User: The target is a DUF4291 domain-containing protein from Actinomycetes: MNAPYRQVRAVHTDDSITVYQAYSPAVAGPAVAAQRFVPPFKRERMTWIKPSFLWMMYRCGWATKPGQERVLAVEITREGFEWALANSCPSHAGPGADQAAWARRLRRSPVRVQWDPERDLHLNALPYRSVQIGLSREAVDRYIDGWTLSITDITPRVHEIHAALRGGDRDRATELLPAERPYPLPPELVPAVGATPADTGSGPYGAPGTDRAATG
The starting minibinder is: MKNYEDWTYKEFEEKMLDLIIAMQQVKNGDPVDLGKIRILLKLHRQYMKKEDDDDSEEELDEYEEKLKQADK

In silico complex, binder last:
């Protein structure tokens, strides 16, 4: 409940971030074997990457949706992820935005960012957002050829979580979820992607009364 | 307007950008041709179904909901 309204949350290391995509076995099998997307993956198309596991589950129906039966955890470089954000345009013009400037940015940017409702374990909408990142044109080539560090088919884990939920074992399902944490965005990217600014009252170290940690 | 069956992916992408901009105009309350926008949205869904491509589905779902609001 206390998450910032628009925060990037992900499994990440000092050097990498994990994003999710779901594809048919025909696309996923070769990608896992090659450790990069290869045909029949169509690099000419826009492709969306999702740091949120539960948002990915919402879209693919726990890997039951035709064409999305395999869920891939794609580990990419932080430099690549941050390049994508630096070269992005929001799918919506913000309040008071110069519409013509936004439209020009939209057409020239190879990356779109969109903030959609985050999902809880039962896929109900939460009052805060998760980010989706749409890669097009040169961004797809960079993702495939320059950013990808590993591709893991996590579909068995997806099935195990889903089965635990159907069996009423919420503790087991929670234990199996990826451990997603706030991703520390470079400060200049916060306004660029419309993320919620960190509390300027020094966050976890700071003076009381500037911004409050919400209670659950 | 060209039938979605004859679209290249590049044409689909350009028309998607047009749709995004038009939907922002709807959100802003600008005068728009809602009938034309609904047709364009339908053609995009048909193209995506033909190509077995649902990566843009989230954007189209949002637009469909917005257009329902614009009828009020």
């Amino acid at each position: 409940m206390n998450a910032p309204y628009r925060q990037v949350r992900a499994v990440h290391t000092d050097d990498s971030i994990t994003v999710y995509q779901a594809y048919s076995p025909a696309v996923a099998g070769p990608a896992v074997a090659a450790q990069r997307f290869v045909p029949p993956f169509k690099r000419e198309r826009m492709t969306w990457i999702k740091p949120s596991f539960l948002w990915m589950m919402y879209r693919c129906g726990w890997a039951t949706k035709p064409g999305q039966e395999r869920v891939l955890a794609v580990e990419i470089t932080r430099e690549g992820f941050e390049w994508a954000l630096a070269n992005s345009c929001p799918s919506h013009a913000g309040p008071g935005a110069d519409q013509a400037a936004w439209a020009r940015r939209l057409r020239r940017s190879p990356v779109r960012v969109q903030w959609d409702p985050e999902r809880d374990l039962h896929l109900n909408a939460l009052p805060y957002r998760s980010v989706q990142i749409g890669l097009s044109r040169e961004a797809v080539d960079r993702y495939i050829d320059g950013w990808t560090l590993s591709i893991t088919d996590i579909t068995p884990r997806v099935h195990e979580i889903h089965a635990a939920l159907r069996g009423g074992d919420r503790d087991r399902a929670t234990e199996l979820l990826p451990a997603e944490r706030p991703y520390p965005l470079p400060p200049e990217l916060v306004p660029a992607v419309g993320a919620t600014p960190a509390d300027t009252g020094s966050g976890p170290y700071g003076a009381p009364g500037t911004d409050r940690a919400a209670t659950g | 307007m060209k039938n979605y069956e004859d679209w290249t992916y590049k044409e689909f992408e350009e028309k998607m950008l047009d749709l995004i901009i038009a939907m922002q105009q709807v959100k802003n309350g600008d005068p728009v041709d809602l009938g034309k926008i609904r047709i364009l949205l339908k053609l995009h869904r048909q193209y995506m179904k033909k190509e077995d491509d649902d990566d843009s589905e989230e954007e189209l779902d949002e637009y469909e909901e917005k257009l329902k609001q614009a009828d009020k």
Where does it sit?

Reply: Binder helix 1 lies against the target helix bearing W102, L106 and R107. The binder's acidic loop and helix 3 face target W48, R59 and K65. Every structure and binding effect described here is computed, not measured.

User: The first trial is Y9K+E13Y+I21L, all in binder helix 1. Y9 rests against target E44 and R45 and hydrogen-bonds to the M46 backbone, E13 pairs with R137, and I21 contacts W102, A103 and L106. Is weaker binding predicted?

Reply: Yes, much weaker binding is predicted, with no reliable pose. Losing Y9's ring and a salt bridge while reshaping a hydrophobic contact offers several possible causes.

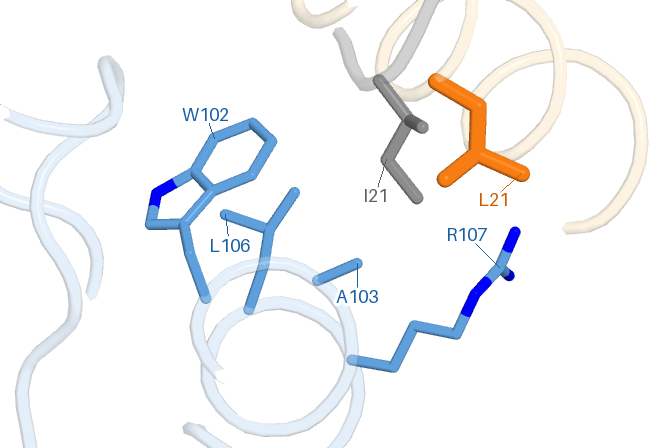
I21L overlaid on the earlier pose near target W102, A103, L106 and R107, with the old side chain gray, the new one orange and target residues blue. Each close-up shows one of several predicted models, with close polar atoms joined by dashes; the text follows the consensus of the predictions, so the two can differ.

User: Y9A+D18K+D61E changes the binder's Y9 again, plus D18 and D61, which form salt bridges with target R107 and R59 respectively. Is this expected to make a weaker binder?

Reply: Yes, far weaker by prediction, again without a dependable pose. Alanine cannot fill tyrosine's space, and K18 may repel target R107.

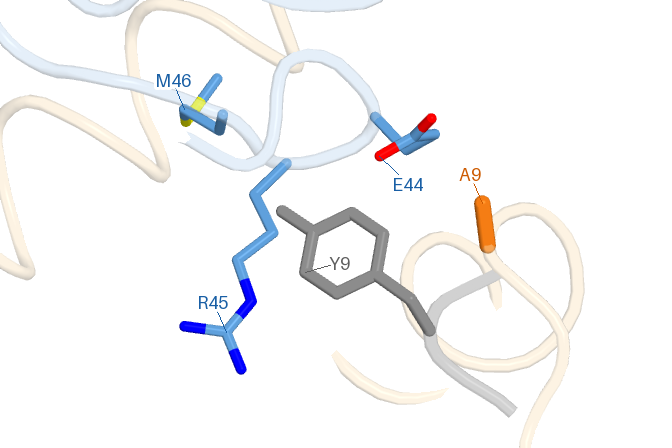
Y9A overlaid on the earlier pose beside target E44, R45 and M46.

User: In L43N+E59L, binder L43 in helix 2 has no lasting target contact, while E59 in helix 3 touches target W48 and pairs with R112. Does this strengthen or weaken the modelled complex?

Reply: It is predicted to strengthen it, and becomes the current lead. N43 stays off the target, and L59 meets target Q114. Binder E13 switches from target R137 to R112, while I20 gains target S91 and I21 gains R107. Removing one acid may free R112 for another, though neither mutation is tested alone.

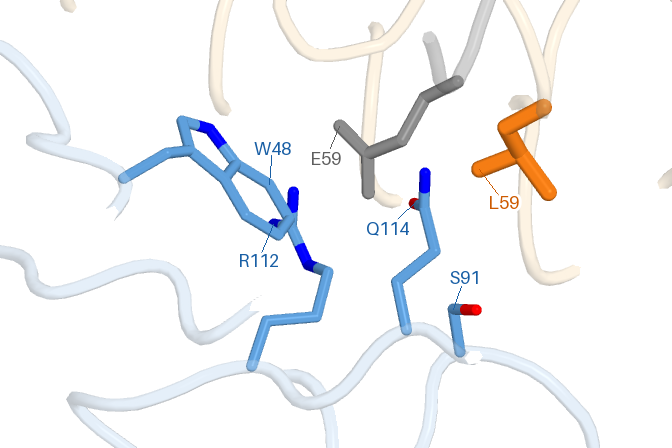
E59L among target W48, S91, R112 and Q114.

User: Y9M+I21Y+L59P replaces the binder's Y9, I21 on the target helix, and L59 beside target Q114. Does it enhance predicted binding?

Reply: No, predicted binding falls sharply, and no trustworthy pose emerges. Proline may disrupt helix 3, tyrosine may crowd position 21, and methionine lacks Y9's ring and hydroxyl.

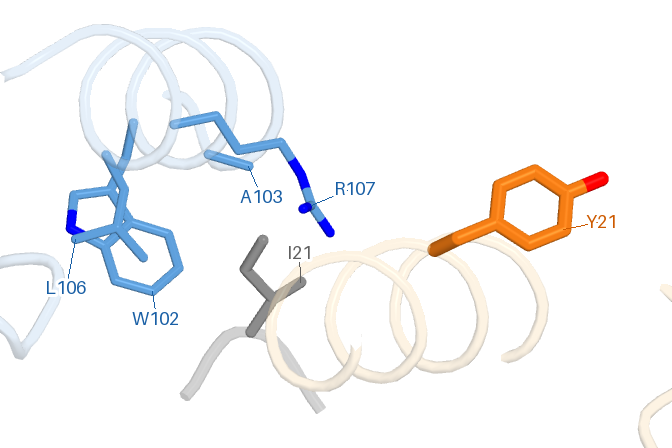
I21Y overlaid on the earlier pose near target W102, A103, L106 and R107.

User: Y9K+K10R+I20T alters the binder's Y9, the noncontacting K10, and I20, which nestles among target S91, W102, L106 and R112. Would it improve on the current lead?

Reply: No, it is a large predicted setback, with the binder's placement uncertain. Smaller, polar threonine probably suits that largely hydrophobic patch poorly, but losing Y9 could also be responsible.

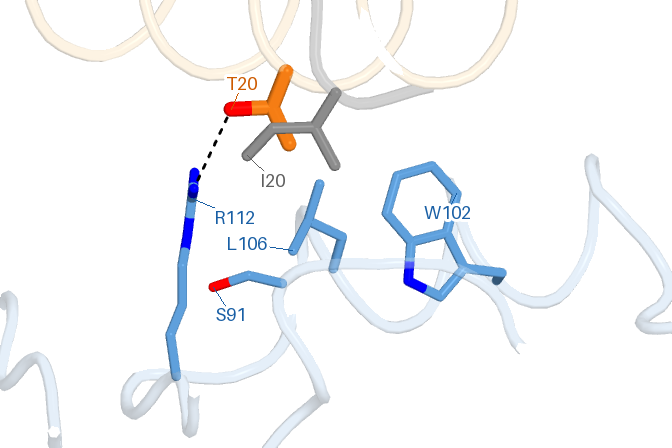
I20T with target S91, W102, L106 and R112.

User: I20L+D54P changes the binder's I20 and its loop residue D54, which forms salt bridges with target R59 and K65, a backbone hydrogen bond to R59 and a hydrogen bond to Q68. Is poorer binding expected?

Reply: Yes, poorer binding is predicted. L20 keeps target L106 and R112 but loses S91 and W102. P54 retains the backbone bond and touches target Q68, without the salt bridges. Binder I21 and E13 also lose contacts, suggesting that helix 1 sits less snugly.

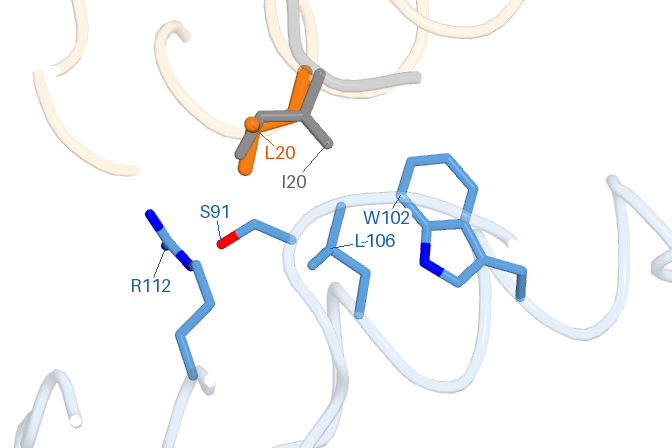
I20L with target S91, W102, L106 and R112.

User: I20L+E58D makes the same change at 20 and shortens binder E58 in helix 3, which touches target W55 and D116, hydrogen-bonds to Y58 and pairs with R119. Is this predicted to be a weaker binder?

Reply: Yes, it is modelled as weaker. L20 again misses target S91 and W102. D58 keeps the bond to target Y58 and pairs with R59, but loses W55, D116 and R119. Leucine's different branching and aspartate's shorter reach may both matter.

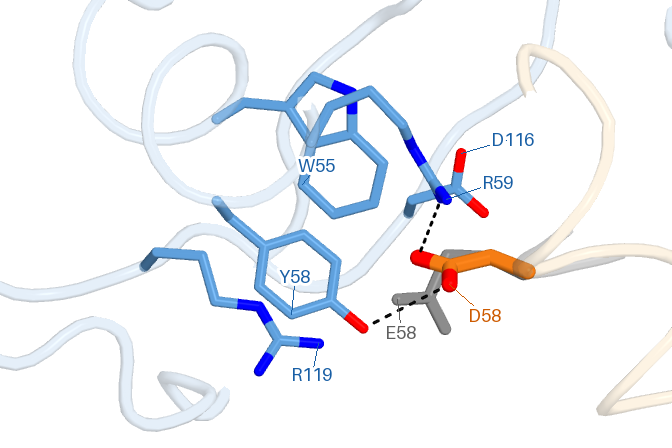
E58D among target W55, Y58, R59, D116 and R119.

User: Y9L+Q24L replaces the binder's Y9 and Q24, a helix 1 residue that touches target A93 and W102 and hydrogen-bonds to the A93 backbone. Is the computed complex strengthened or weakened?

Reply: Greatly weakened, the prediction says, with no convincing pose. Leucine side chains cannot hydrogen-bond, which could matter at either position.

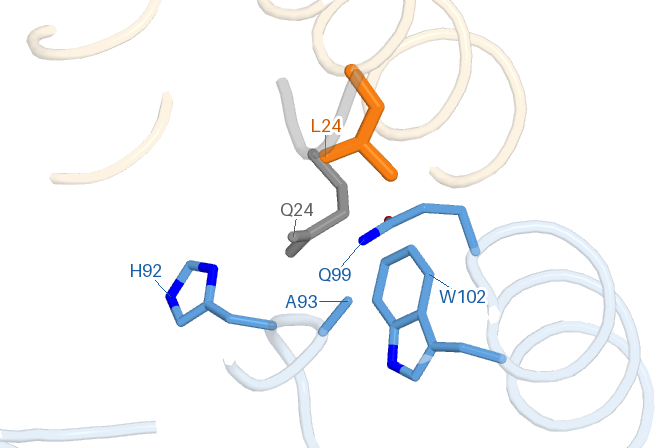
Q24L beside target H92, A93, Q99 and W102.

User: D54H+E57K removes two binder acids: D54, with its links to target R59, K65 and Q68, and E57, which only grazes R59. Does modelled binding improve?

Reply: No, predicted binding is essentially unaltered, so the current lead stays. H54 hydrogen-bonds to the target P66 backbone and touches Q68, while K57 makes no persistent contact. Binder D55 picks up a salt bridge with target R59, perhaps compensating.

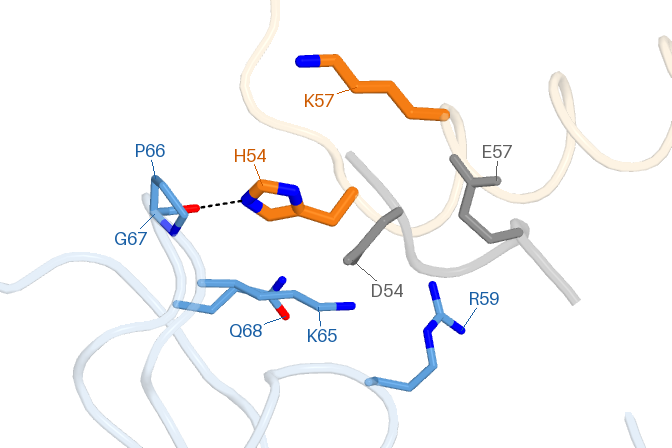
D54H and E57K near target R59, K65, P66, G67 and Q68.

User: In D55E+D61K, the binder's loop residue D55 lies against target W48 and pairs with K50, while D61 in helix 3 now has no stable partner. Would swapping to this variant help?

Reply: Yes, it is a predicted improvement and becomes the current lead. E55 keeps both contacts, and K61 adds a hydrogen bond to target Y58. That bond might contribute, but the two mutations' effects cannot be separated.

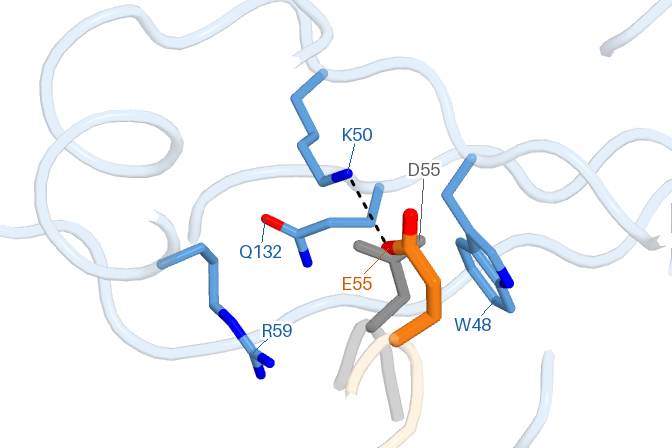
D55E with target W48, K50, R59 and Q132.

User: I20P+E57Q changes binder I20, in its patch by target W102 and L106, and E57, which now leans on target R59. Is it expected to bind less well?

Reply: Yes, it is predicted to bind far less well, and in a different pose. P20 touches target Q99 and W102, and Q57 has no regular partner. Proline lacks the backbone NH that a helix needs, so it plausibly distorts helix 1.

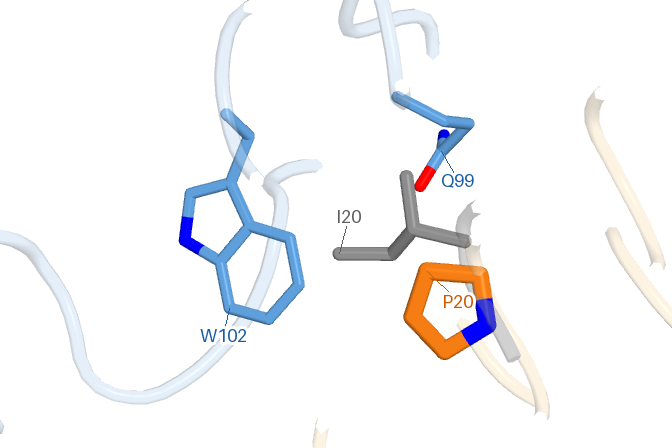
I20P near target Q99 and W102, with the earlier binder overlaid on the variant's pose.

User: Q24F+D54G+E58Y removes binder Q24's bond to target A93, D54's salt bridges to R59 and K65, and E58's side chain among target W55, Y58, D116 and R119. Is the predicted result a weaker binder?

Reply: Yes, weaker in the model. F24 touches target A93, Q99 and W102 without the hydrogen bond, G54 just brushes R59, and the new tyrosine contacts P117 instead. New contacts elsewhere apparently fail to offset the lost polar bonds.

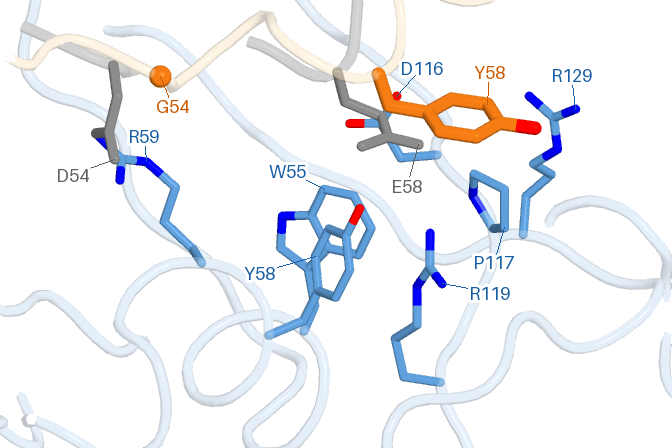
E58Y and D54G with target W55, Y58, R59, D116, P117, R119 and R129.

User: In L17V+K27I+E55D, binder L17 in helix 1 contacts target L106 and R107, K27 has no consistent partner, and E55 meets target W48 and K50. Does the modelled complex strengthen or weaken?

Reply: It strengthens, by prediction, making this the current lead. V17 keeps both contacts, I27 lightly touches target H92, and the restored D55 holds W48 without the K50 salt bridge. These contacts do not explain the gain.

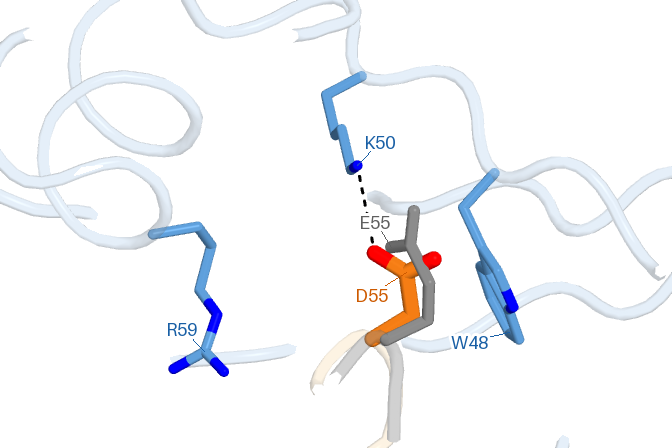
E55D beside target W48, K50 and R59.

User: I20H+E58L changes binder I20 and E58, which now pairs with target R59 while still contacting W55, Y58 and D116. Is it expected to enhance binding?

Reply: No, computed binding drops steeply. H20 loses target S91 and W102, and L58 keeps only W55. Binder E62 also loses target H92. A polar ring in a hydrophobic patch and a nonpolar group in place of a salt bridge both look like mismatches.

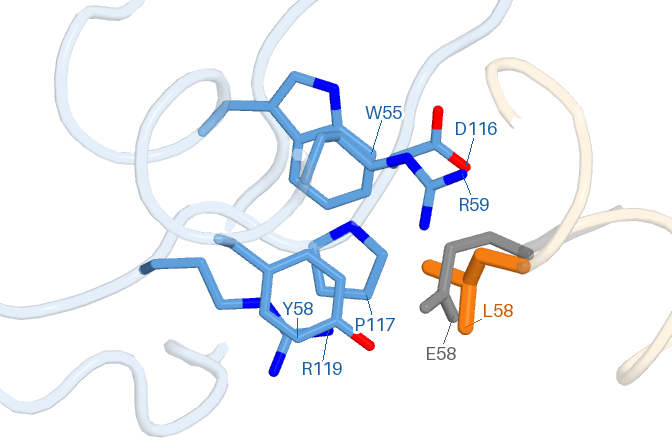
E58L among target W55, Y58, R59, D116, P117 and R119.

User: D53I+D54H+K66I alters binder D54, with its links to target R59, K65 and Q68, plus loop residue D53 and helix 3 residue K66, both currently without steady partners. Would it be an upgrade?

Reply: No, it is predicted to be a lateral change, and is not kept. I53 skims target R45, H54 keeps the backbone bond to R59, and I66 stays clear. Binder D55 again pairs with target R59, possibly standing in for D54.

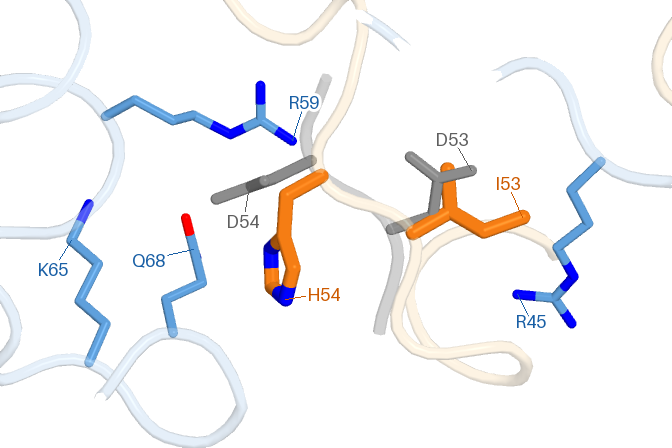
D54H and D53I near target R45, R59, K65 and Q68.

User: E13W+N28H changes two helix 1 residues: binder E13, paired with target R112, and N28, hydrogen-bonded to Q99. Is weaker binding predicted for this variant?

Reply: Yes, much weaker binding is predicted. W13 contacts target M46 in place of the salt bridge, while H28 preserves the Q99 bond. The lost charge pair seems the likelier cause, though it is not isolated.

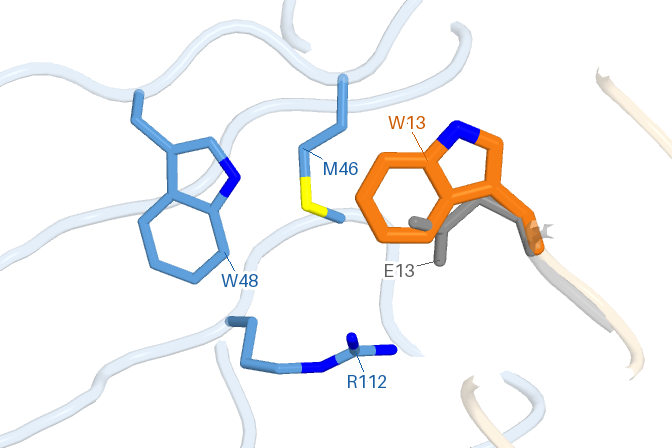
E13W beside target M46, W48 and R112.

User: Which design is best overall?

Reply: The current lead, carrying L17V+K27I+L43N+E59L+D61K. It is predicted to bind far better than the start, with a confidently modelled interface: MKNYEDWTYKEFEEKMVDLIIAMQQVINGDPVDLGKIRILLKNHRQYMKKEDDDDSEELLKEYEEKLKQADK

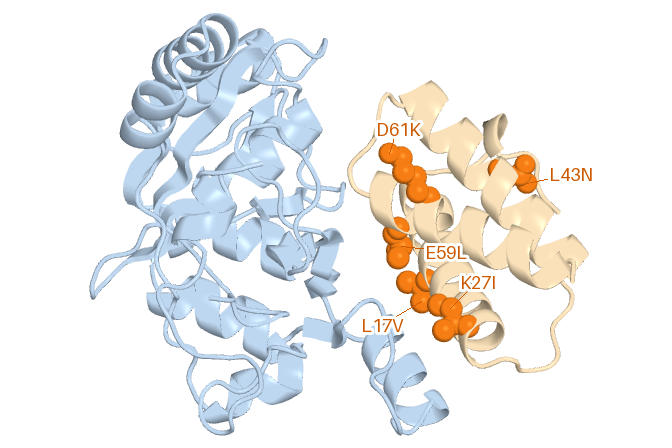
The final complex, with the target pale blue, the binder pale orange and side chains that differ from the start as orange spheres.

User: What does this target want from a binder?

Reply: Every trial combines mutations, so individual preferences are inferred. In binder helix 1, the predictions favor compact hydrophobic residues, V17, I20 and I21, against the target helix bearing W102 and L106. Around them they favor Y9 by target R45 and M46, acids at 13 and 18 for R112 and R107, and hydrogen-bonding side chains at 24 and 28 for A93 and Q99.

In the binder's loop and helix 3, they favor an acid at 55 by target W48, glutamate at 58 reaching target Y58 and R59, and leucine at 59 against Q114, with E62 bonded to target H92. Binder position 54 appears to tolerate histidine when D55 can pair with target R59.

They argue against helical prolines and against replacing binder Y9, I20 or E58, since every variant doing so is predicted to bind less well.